# Side-chain substitutions in a minibinder against Protein CENTRORADIALIS

The target is Protein CENTRORADIALIS, from Mesangiospermae.

Target sequence: MAAKVSSDPLVIGRVIGDVVDHFTSTVKMSVIYNSNNSIKHVYNGHELFPSAVTSTPRVEVHGGDMRSFFTLIMTDPDVPGPSDPYLREHLHWIVTDIPGTTDSSFGKEVVSYEMPRPNIGIHRFVFLLFKQKKRGQAMLSPPVVCRDGFNTRKFTQENELGLPVAAVFFNCQRETAARRR

Starting minibinder sequence: SPIREAIEAMTYEEREELREIVKELYHLFMRLEDEAEERGESTSAYERGLEAVQEIYEILQSL

Predicted complex (target, then binder):
């Protein structure tokens, strides 16, 4: 058990730890960006340019059935930068009521997608999927006044979402820095 | 399958329109099923409708 956890890219990338507690993945989630007819899949620890992630991605939920519902959260734990992230986390997106076996476009966008704009260092952009107990479960979340200082653990506890059922992240840095390499 | 062949023959724009119809039908059948349950009425037509929605969606995603 312990050896398997140490090879987990979510543990290596510190998504488990910095954003969420340890969990067992029970659903496959695919995050797909389509920018300028270029399709980019998100893979743990892989880097994407800011220009590839300007528009809302499609998030596919491969699990449950069309009568089960999921909440999707996208956050950046590395704000304003990874060395001293005193504004952790920056909230980028929340979609609720995503039916199993479908995708995020079936759900209700509670917090609109805000494109990544990392300026200092390499940031992790984390997608987290939670199984809801019922349709409309996360209807208690008021409008987000400030996206900085978002606390995923607190939000999921207050909305009784439990631990994630899936997660994936990509790395992203300022476009000019990424392209000079 | 005849359904898959029909969808494969569609243009990109026709498939995109179908994707929107699939989403609309999903929400419609879910609502109708909920309402039928509240009235103690049969839900079987709406269950079959959701099965059809899922089949069409899966074909669209495979293309």
């Amino acid at each position: 058990m312990a050896a398997k956890v140490s090879s987990d890219p979510l543990v290596i990338g510190r998504v488990i730890g910095d954003v969420v507690d340890h969990f067992t993945s029970t659903v496959k989630m695919s995050v797909i960006y389509n920018s300028n007819n270029s399709i980019k899949h998100v893979y743990n620890g892989h880097e994407l340019f800011p220009s590839a992630v300007t528009s809302t991605p499609r998030v596919e939920v491969h699990g449950g059935d069309m009568r089960s519902f999921f909440t999707l959260i996208m956050t950046d734990p590395d704000v304003p930068g990874p060395s001293d992230p005193y504004l952790r986390e920056h909230l980028h997106w929340i979609v609720t009521d995503i039916p199993g076996t479908t995708d995020s476009s079936f759900g209700k966008e509670v917090v609109s997608y805000e494109m990544p704009r990392p300026n200092i260092g390499i940031h992790r952009f984390v997608f987290l999927l939670f199984k809801q107990k019922k349709r409309g479960q996360a209807m208690l979340s008021p409008p987000v006044v400030c996206r900085d200082g978002f606390n995923t653990r607190k939000f999921t506890q207050e909305n009784e979402l439990g631990l994630p059922v899936a997660a994936v992240f990509f790395n992203c840095q300022r476009e000019t820095a990424a392209r000079r390499r | 399958s005849p359904i898959r062949e029909a969808i494969e023959a569609m243009t990109y724009e026709e498939r995109e329109e179908l994707r929107e119809i699939v989403k609309e039908l999903y929400h419609l059948f879910m609502r109708l099923e909920d309402e039928a349950e509240e009235r103690g009425e049969s839900t079987s037509a709406y269950e079959r409708g959701l099965e059809a929605v899922q089949e069409i969606y899966e074909i669209l995603q495979s293309l």

All structures here are models, and the effects on binding are computed estimates that have not been tested by experiment.

## 1. Tyr26 to Ala

The first candidate changes Tyr26, in the binder's second helix, to Ala and is expected to be a much weaker binder than the starting design, which remains the reference. The tyrosine lies against target Met66, Pro99 and Phe106 and hydrogen-bonds to the Met66 backbone. Alanine keeps only the Phe106 contact. Binder Met30 picks up contacts with Met66 and Pro99, but apparently cannot replace a ring that both covers this nonpolar patch and carries a hydroxyl.

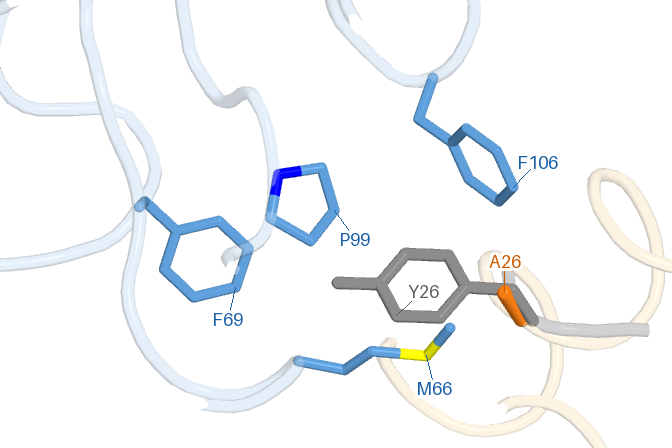
Tyr26 to Ala beside target Met66, Phe69, Pro99 and Phe106, with the old side chain in gray, the new one in orange and target residues in blue. In every panel, a dashed line is a polar contact in that particular model; only those that persist from model to model count as bonds in the text.

## 2. Leu50 to His

Replacing Leu50, in the third helix, with His reduces predicted binding. The leucine only grazes target Met66 and Arg67, and histidine grazes Met66 alone. Such marginal contacts do not explain the loss.

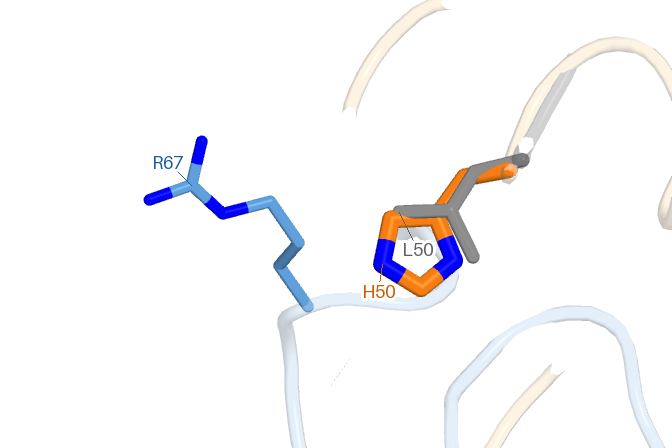
Leu50 to His, shown with target Arg67.

## 3. His27 to Trp

With Trp in place of His27 in the second helix, the candidate is superior by the score and becomes the reference. Histidine offers a hydrogen bond to the backbone of target Phe106. Tryptophan preserves that bond and also rests against target Phe69, Pro99 and Arg135. The larger indole ring probably helps by burying more surface while retaining an NH donor.

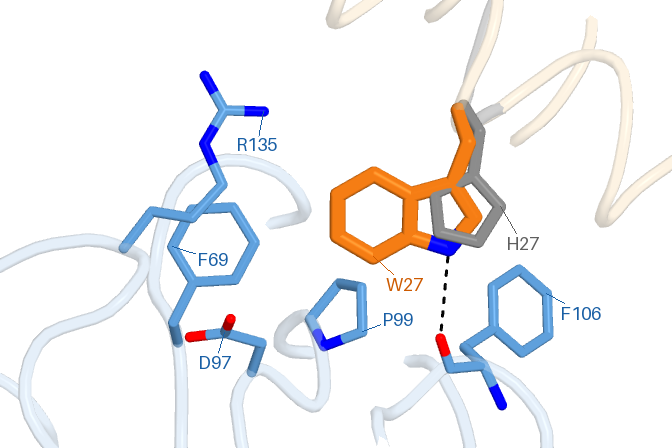
His27 to Trp among target Phe69, Asp97, Pro99, Phe106 and Arg135.

## 4. Tyr26 to Leu and Trp27 to His

This candidate combines Tyr26 to Leu with Trp27 to His, and predicted binding is greatly reduced. Leucine still touches target Met66, Pro99 and Phe106 but cannot hydrogen-bond to the Met66 backbone. Histidine keeps its backbone bond but gives up the indole's packing. New contacts, including a hydrogen bond from binder Lys23 to target Ser105, do not compensate. The return to histidine undoes the previous gain, and the size of the drop suggests that leucine adds a cost of its own.

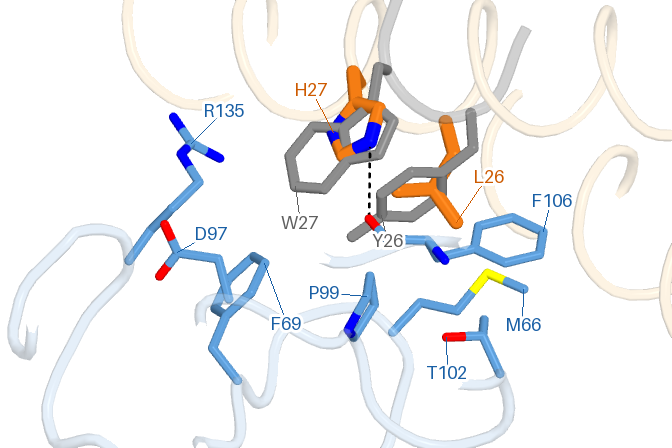
Tyr26 to Leu and Trp27 to His, with target Met66, Phe69, Asp97, Pro99, Thr102, Phe106 and Arg135.

## 5. Tyr57 to Lys

Changing Tyr57, in the third helix, to Lys gives a candidate far inferior by the score. The tyrosine sits against target Thr102 and Phe106 and hydrogen-bonds to Asp103. Lysine still reaches Thr102 and Phe106, but trades the Asp103 bond for one to the target's Thr101 backbone. Binder Gln61 also loses its hydrogen bond to target Glu60. A flexible, charged chain seems a poor substitute for the ring.

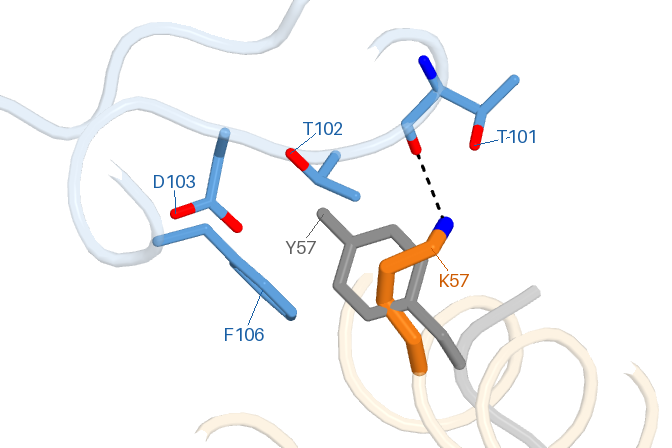
Tyr57 to Lys beside target Thr101, Thr102, Asp103 and Phe106.

## 6. Arg31 to Asp

Predicted binding improves when Arg31, in the second helix, becomes Asp, and this candidate is the new reference. The arginine has no stable contact with the target, whereas aspartate forms a salt bridge with target Arg135. Binder Met30 also settles against target Arg67. The likely benefit is charge complementarity, since an acid replaces a positive group near a positive target residue.

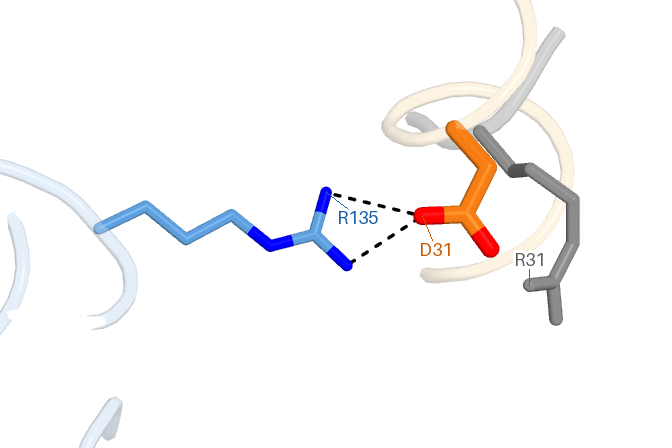
Arg31 to Asp, shown with target Arg135.

## 7. Glu33 to Asp

Shortening Glu33 to Asp in the second helix leaves predicted binding essentially unchanged, so the reference keeps glutamate. Either acid forms a salt bridge with target Arg67, which suggests that charge matters more here than length. The lost contact between binder Met30 and Arg67 has no evident net cost.

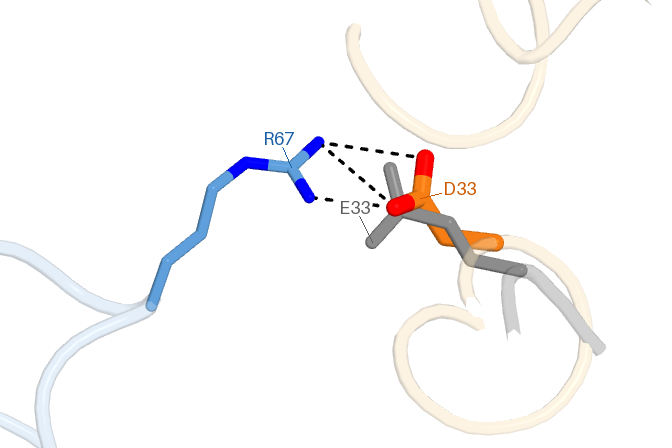
Glu33 to Asp, shown with target Arg67.

## 8. Met30 to His

The substitution of Met30 to His, in the second helix, is expected to make a weaker binder. Methionine lies against target Arg67 and Phe69, while histidine touches only Phe69. The salt bridge between binder Asp34 and target Arg135 also disappears. A rigid, polar ring may fit this space less readily than a pliable nonpolar chain.

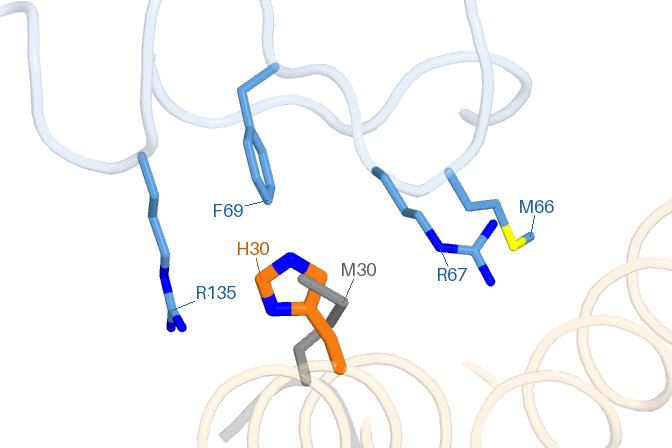
Met30 to His among target Met66, Arg67, Phe69 and Arg135.

## 9. Gln54 to Asn

Gln54 to Asn, in the third helix, is inferior by the score. Both amides rest on target Met66, and binder Leu50 even gains a contact there, so the contacts offer no explanation. Asparagine's lower helix propensity is one possible cause.

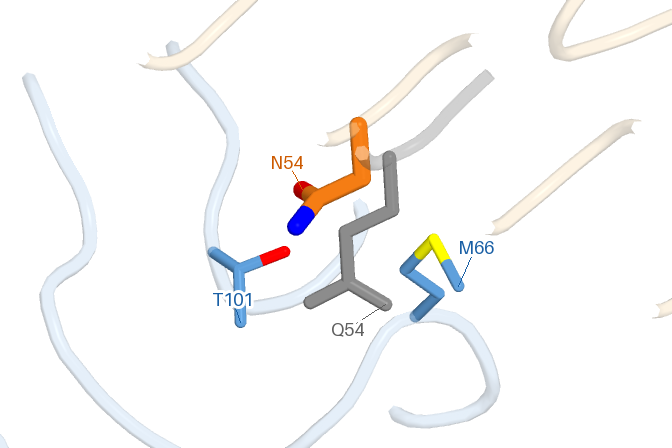
Gln54 to Asn beside target Met66 and Thr101.

## 10. Glu33 to Arg and Tyr57 to Phe

Making Glu33 to Arg together with Tyr57 to Phe reduces predicted binding. The salt bridge from position 33 gives way to a positive charge next to target Arg67, although binder Glu47 now pairs with that residue. Phenylalanine retains the ring contacts with target Thr102 and Phe106 but has no hydroxyl for Asp103. Either substitution could account for the decline.

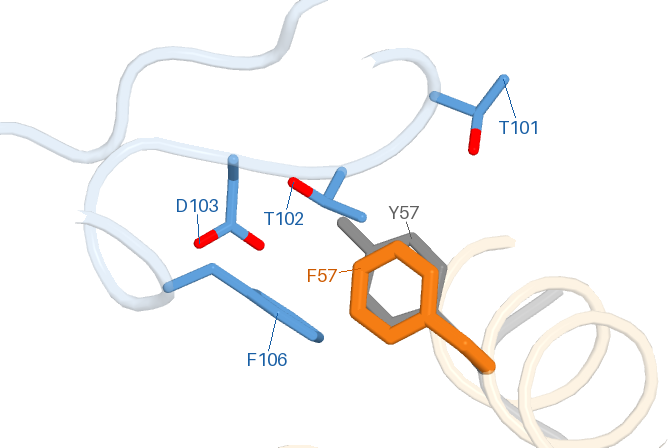
Tyr57 to Phe beside target Thr101, Thr102, Asp103 and Phe106.

## 11. Tyr57 to Arg

With Tyr57 changed to Arg, a much weaker binder is expected. Arginine keeps the tyrosine's contacts with target Thr102 and Phe106, forms salt bridges with Glu60 and Asp103, and hydrogen-bonds to the Thr101 backbone. Binder Gln54 meanwhile leaves target Met66 for that same backbone. These contacts look favorable and do not explain the result. As with lysine, the cost of partly burying a flexible, charged chain may outweigh its new bonds.

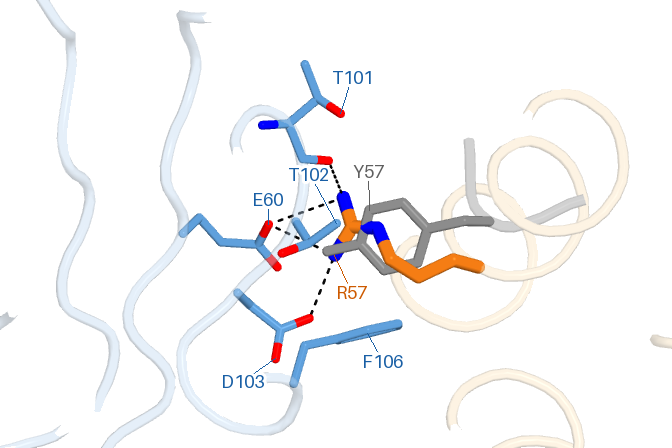
Tyr57 to Arg among target Glu60, Thr101, Thr102, Asp103 and Phe106.

## 12. Asp31 to Thr and Tyr57 to Lys

The pairing of Asp31 to Thr with Tyr57 to Lys is far inferior by the score. Threonine only brushes target Arg135, giving up the salt bridge. Lysine again bonds to the target's Thr101 backbone instead of Asp103, and binder Gln61 again loses target Glu60. Because this lysine was very costly by itself in an earlier reference, the threonine's share cannot be judged.

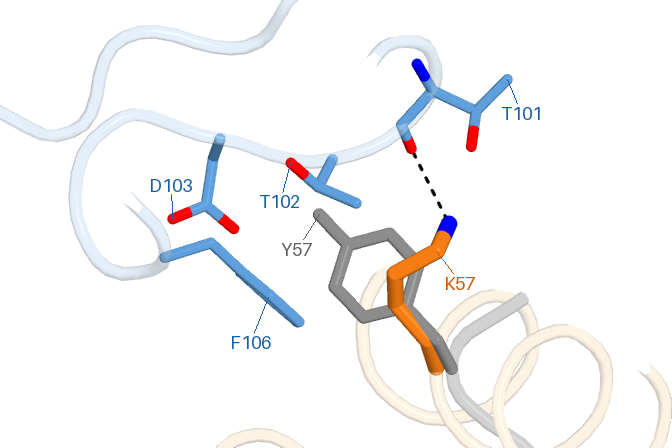
Tyr57 to Lys, shown with target Thr101, Thr102, Asp103 and Phe106.

## 13. Tyr57 to Ala

Trimming Tyr57 to Ala reduces predicted binding, though less severely than lysine or arginine. Alanine loses the tyrosine's contacts with target Thr102, Asp103 and Phe106, and only skims Met66 and Thr101. The bond between binder Gln61 and target Glu60 also goes. The milder penalty suggests that an unsuitable occupant can cost more here than a vacancy.

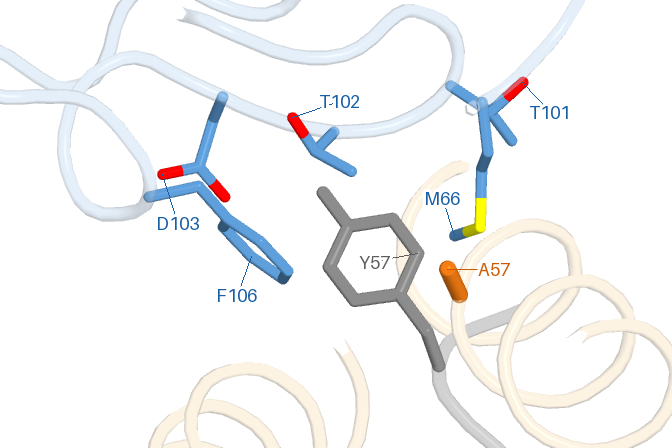
Tyr57 to Ala among target Met66, Thr101, Thr102, Asp103 and Phe106.

## 14. Lys23 to Leu

A candidate with Lys23 changed to Leu, in the second helix, is inferior by the score. Lysine lies along target Ser105 and Phe106, whereas leucine meets only Phe106. A more hydrophobic side chain is evidently not enough here, although this small difference in contacts does not establish why.

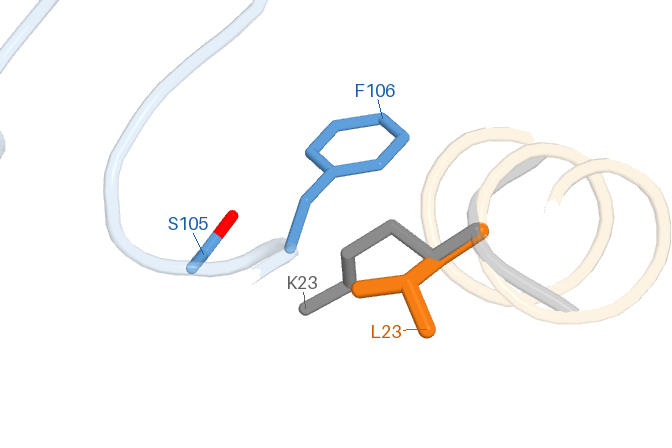
Lys23 to Leu beside target Ser105 and Phe106.

## 15. Lys23 to Pro and Asp34 to Glu

Lys23 to Pro and Asp34 to Glu, both in the second helix, together improve predicted binding, and the candidate becomes the reference. Like leucine, proline touches target Phe106 without Ser105, so losing Ser105 need not be decisive. Glutamate maintains the salt bridge to target Arg135 with a longer chain.

Binder Val22 gains a contact with target Phe106, binder Trp27 with target Asp97, and binder Tyr57 packs against target Asp103. Binder Met30 largely withdraws from target Arg67 and Phe69. This pattern suggests a small reseating of the binder, but neither substitution can be credited separately.

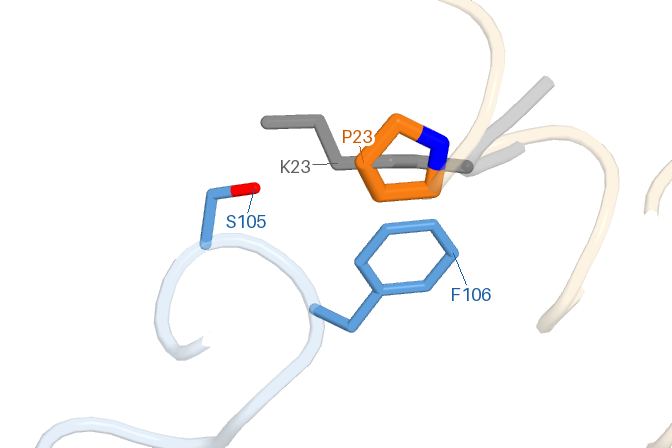
Lys23 to Pro beside target Ser105 and Phe106.

## 16. Met30 to Val and Tyr57 to Ile

Predicted binding falls sharply when Met30 to Val is combined with Tyr57 to Ile. Methionine is now only in light contact with the target, and valine merely grazes target Arg135. Isoleucine keeps target Thr102 and Phe106 but loses both the packing and the hydrogen bond at Asp103, while binder Gln61 loses target Glu60. The contacts point toward position 57, but both new residues are β-branched and less suited to helices, so the causes remain entangled.

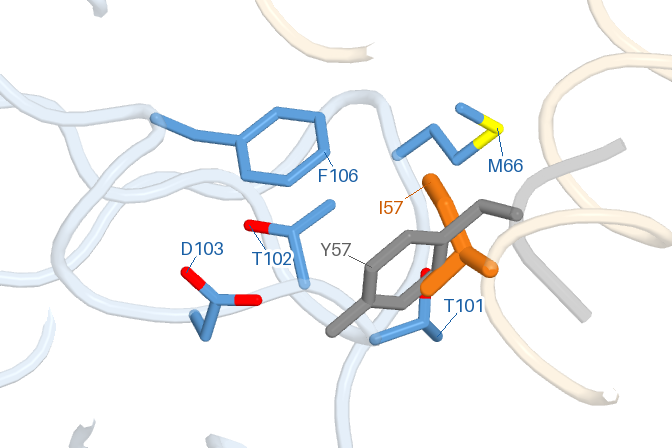
Tyr57 to Ile among target Met66, Thr101, Thr102, Asp103 and Phe106.

## The final design and the target's preferences

The best design is candidate 15, which carries Lys23 to Pro, His27 to Trp, Arg31 to Asp and Asp34 to Glu. It is far superior to the starting design by the score, and its interface is modeled with confidence.

Final sequence: SPIREAIEAMTYEEREELREIVPELYWLFMDLEEEAEERGESTSAYERGLEAVQEIYEILQSL

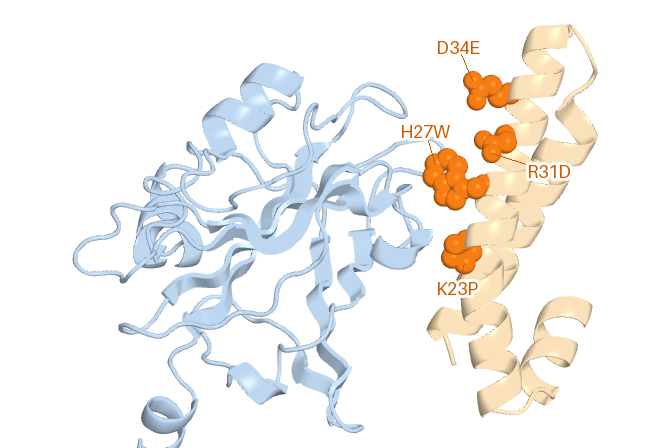
The final complex, with the target in pale blue, the binder in pale orange and side chains that differ from the start as orange spheres.

The predictions favor large aromatic side chains that also hydrogen-bond, gathered around target Phe106. Binder Tyr26 covers target Met66 and Pro99 and bonds to the Met66 backbone. Binder Trp27 reaches target Phe69, Asp97 and Arg135 and bonds to the Phe106 backbone. Binder Tyr57 rests on target Thr102 and bonds to Asp103.

Beside this core, the models prefer acids at binder positions 31 and 34, facing target Arg135, and either Glu or Asp at 33, facing target Arg67. Binder Val22 and Pro23 add packing on target Phe106, although proline is supported only in combination with Glu34. Binder Gln54 on target Met66 and binder Gln61 on target Glu60 complete the interface.

The predictions argue most strongly against removing the ring at binder position 26 and against a positive side chain at 57, even one that forms salt bridges. They also disfavor Ala at 57, Leu at 23, His at 30 or 50, and Asn at 54.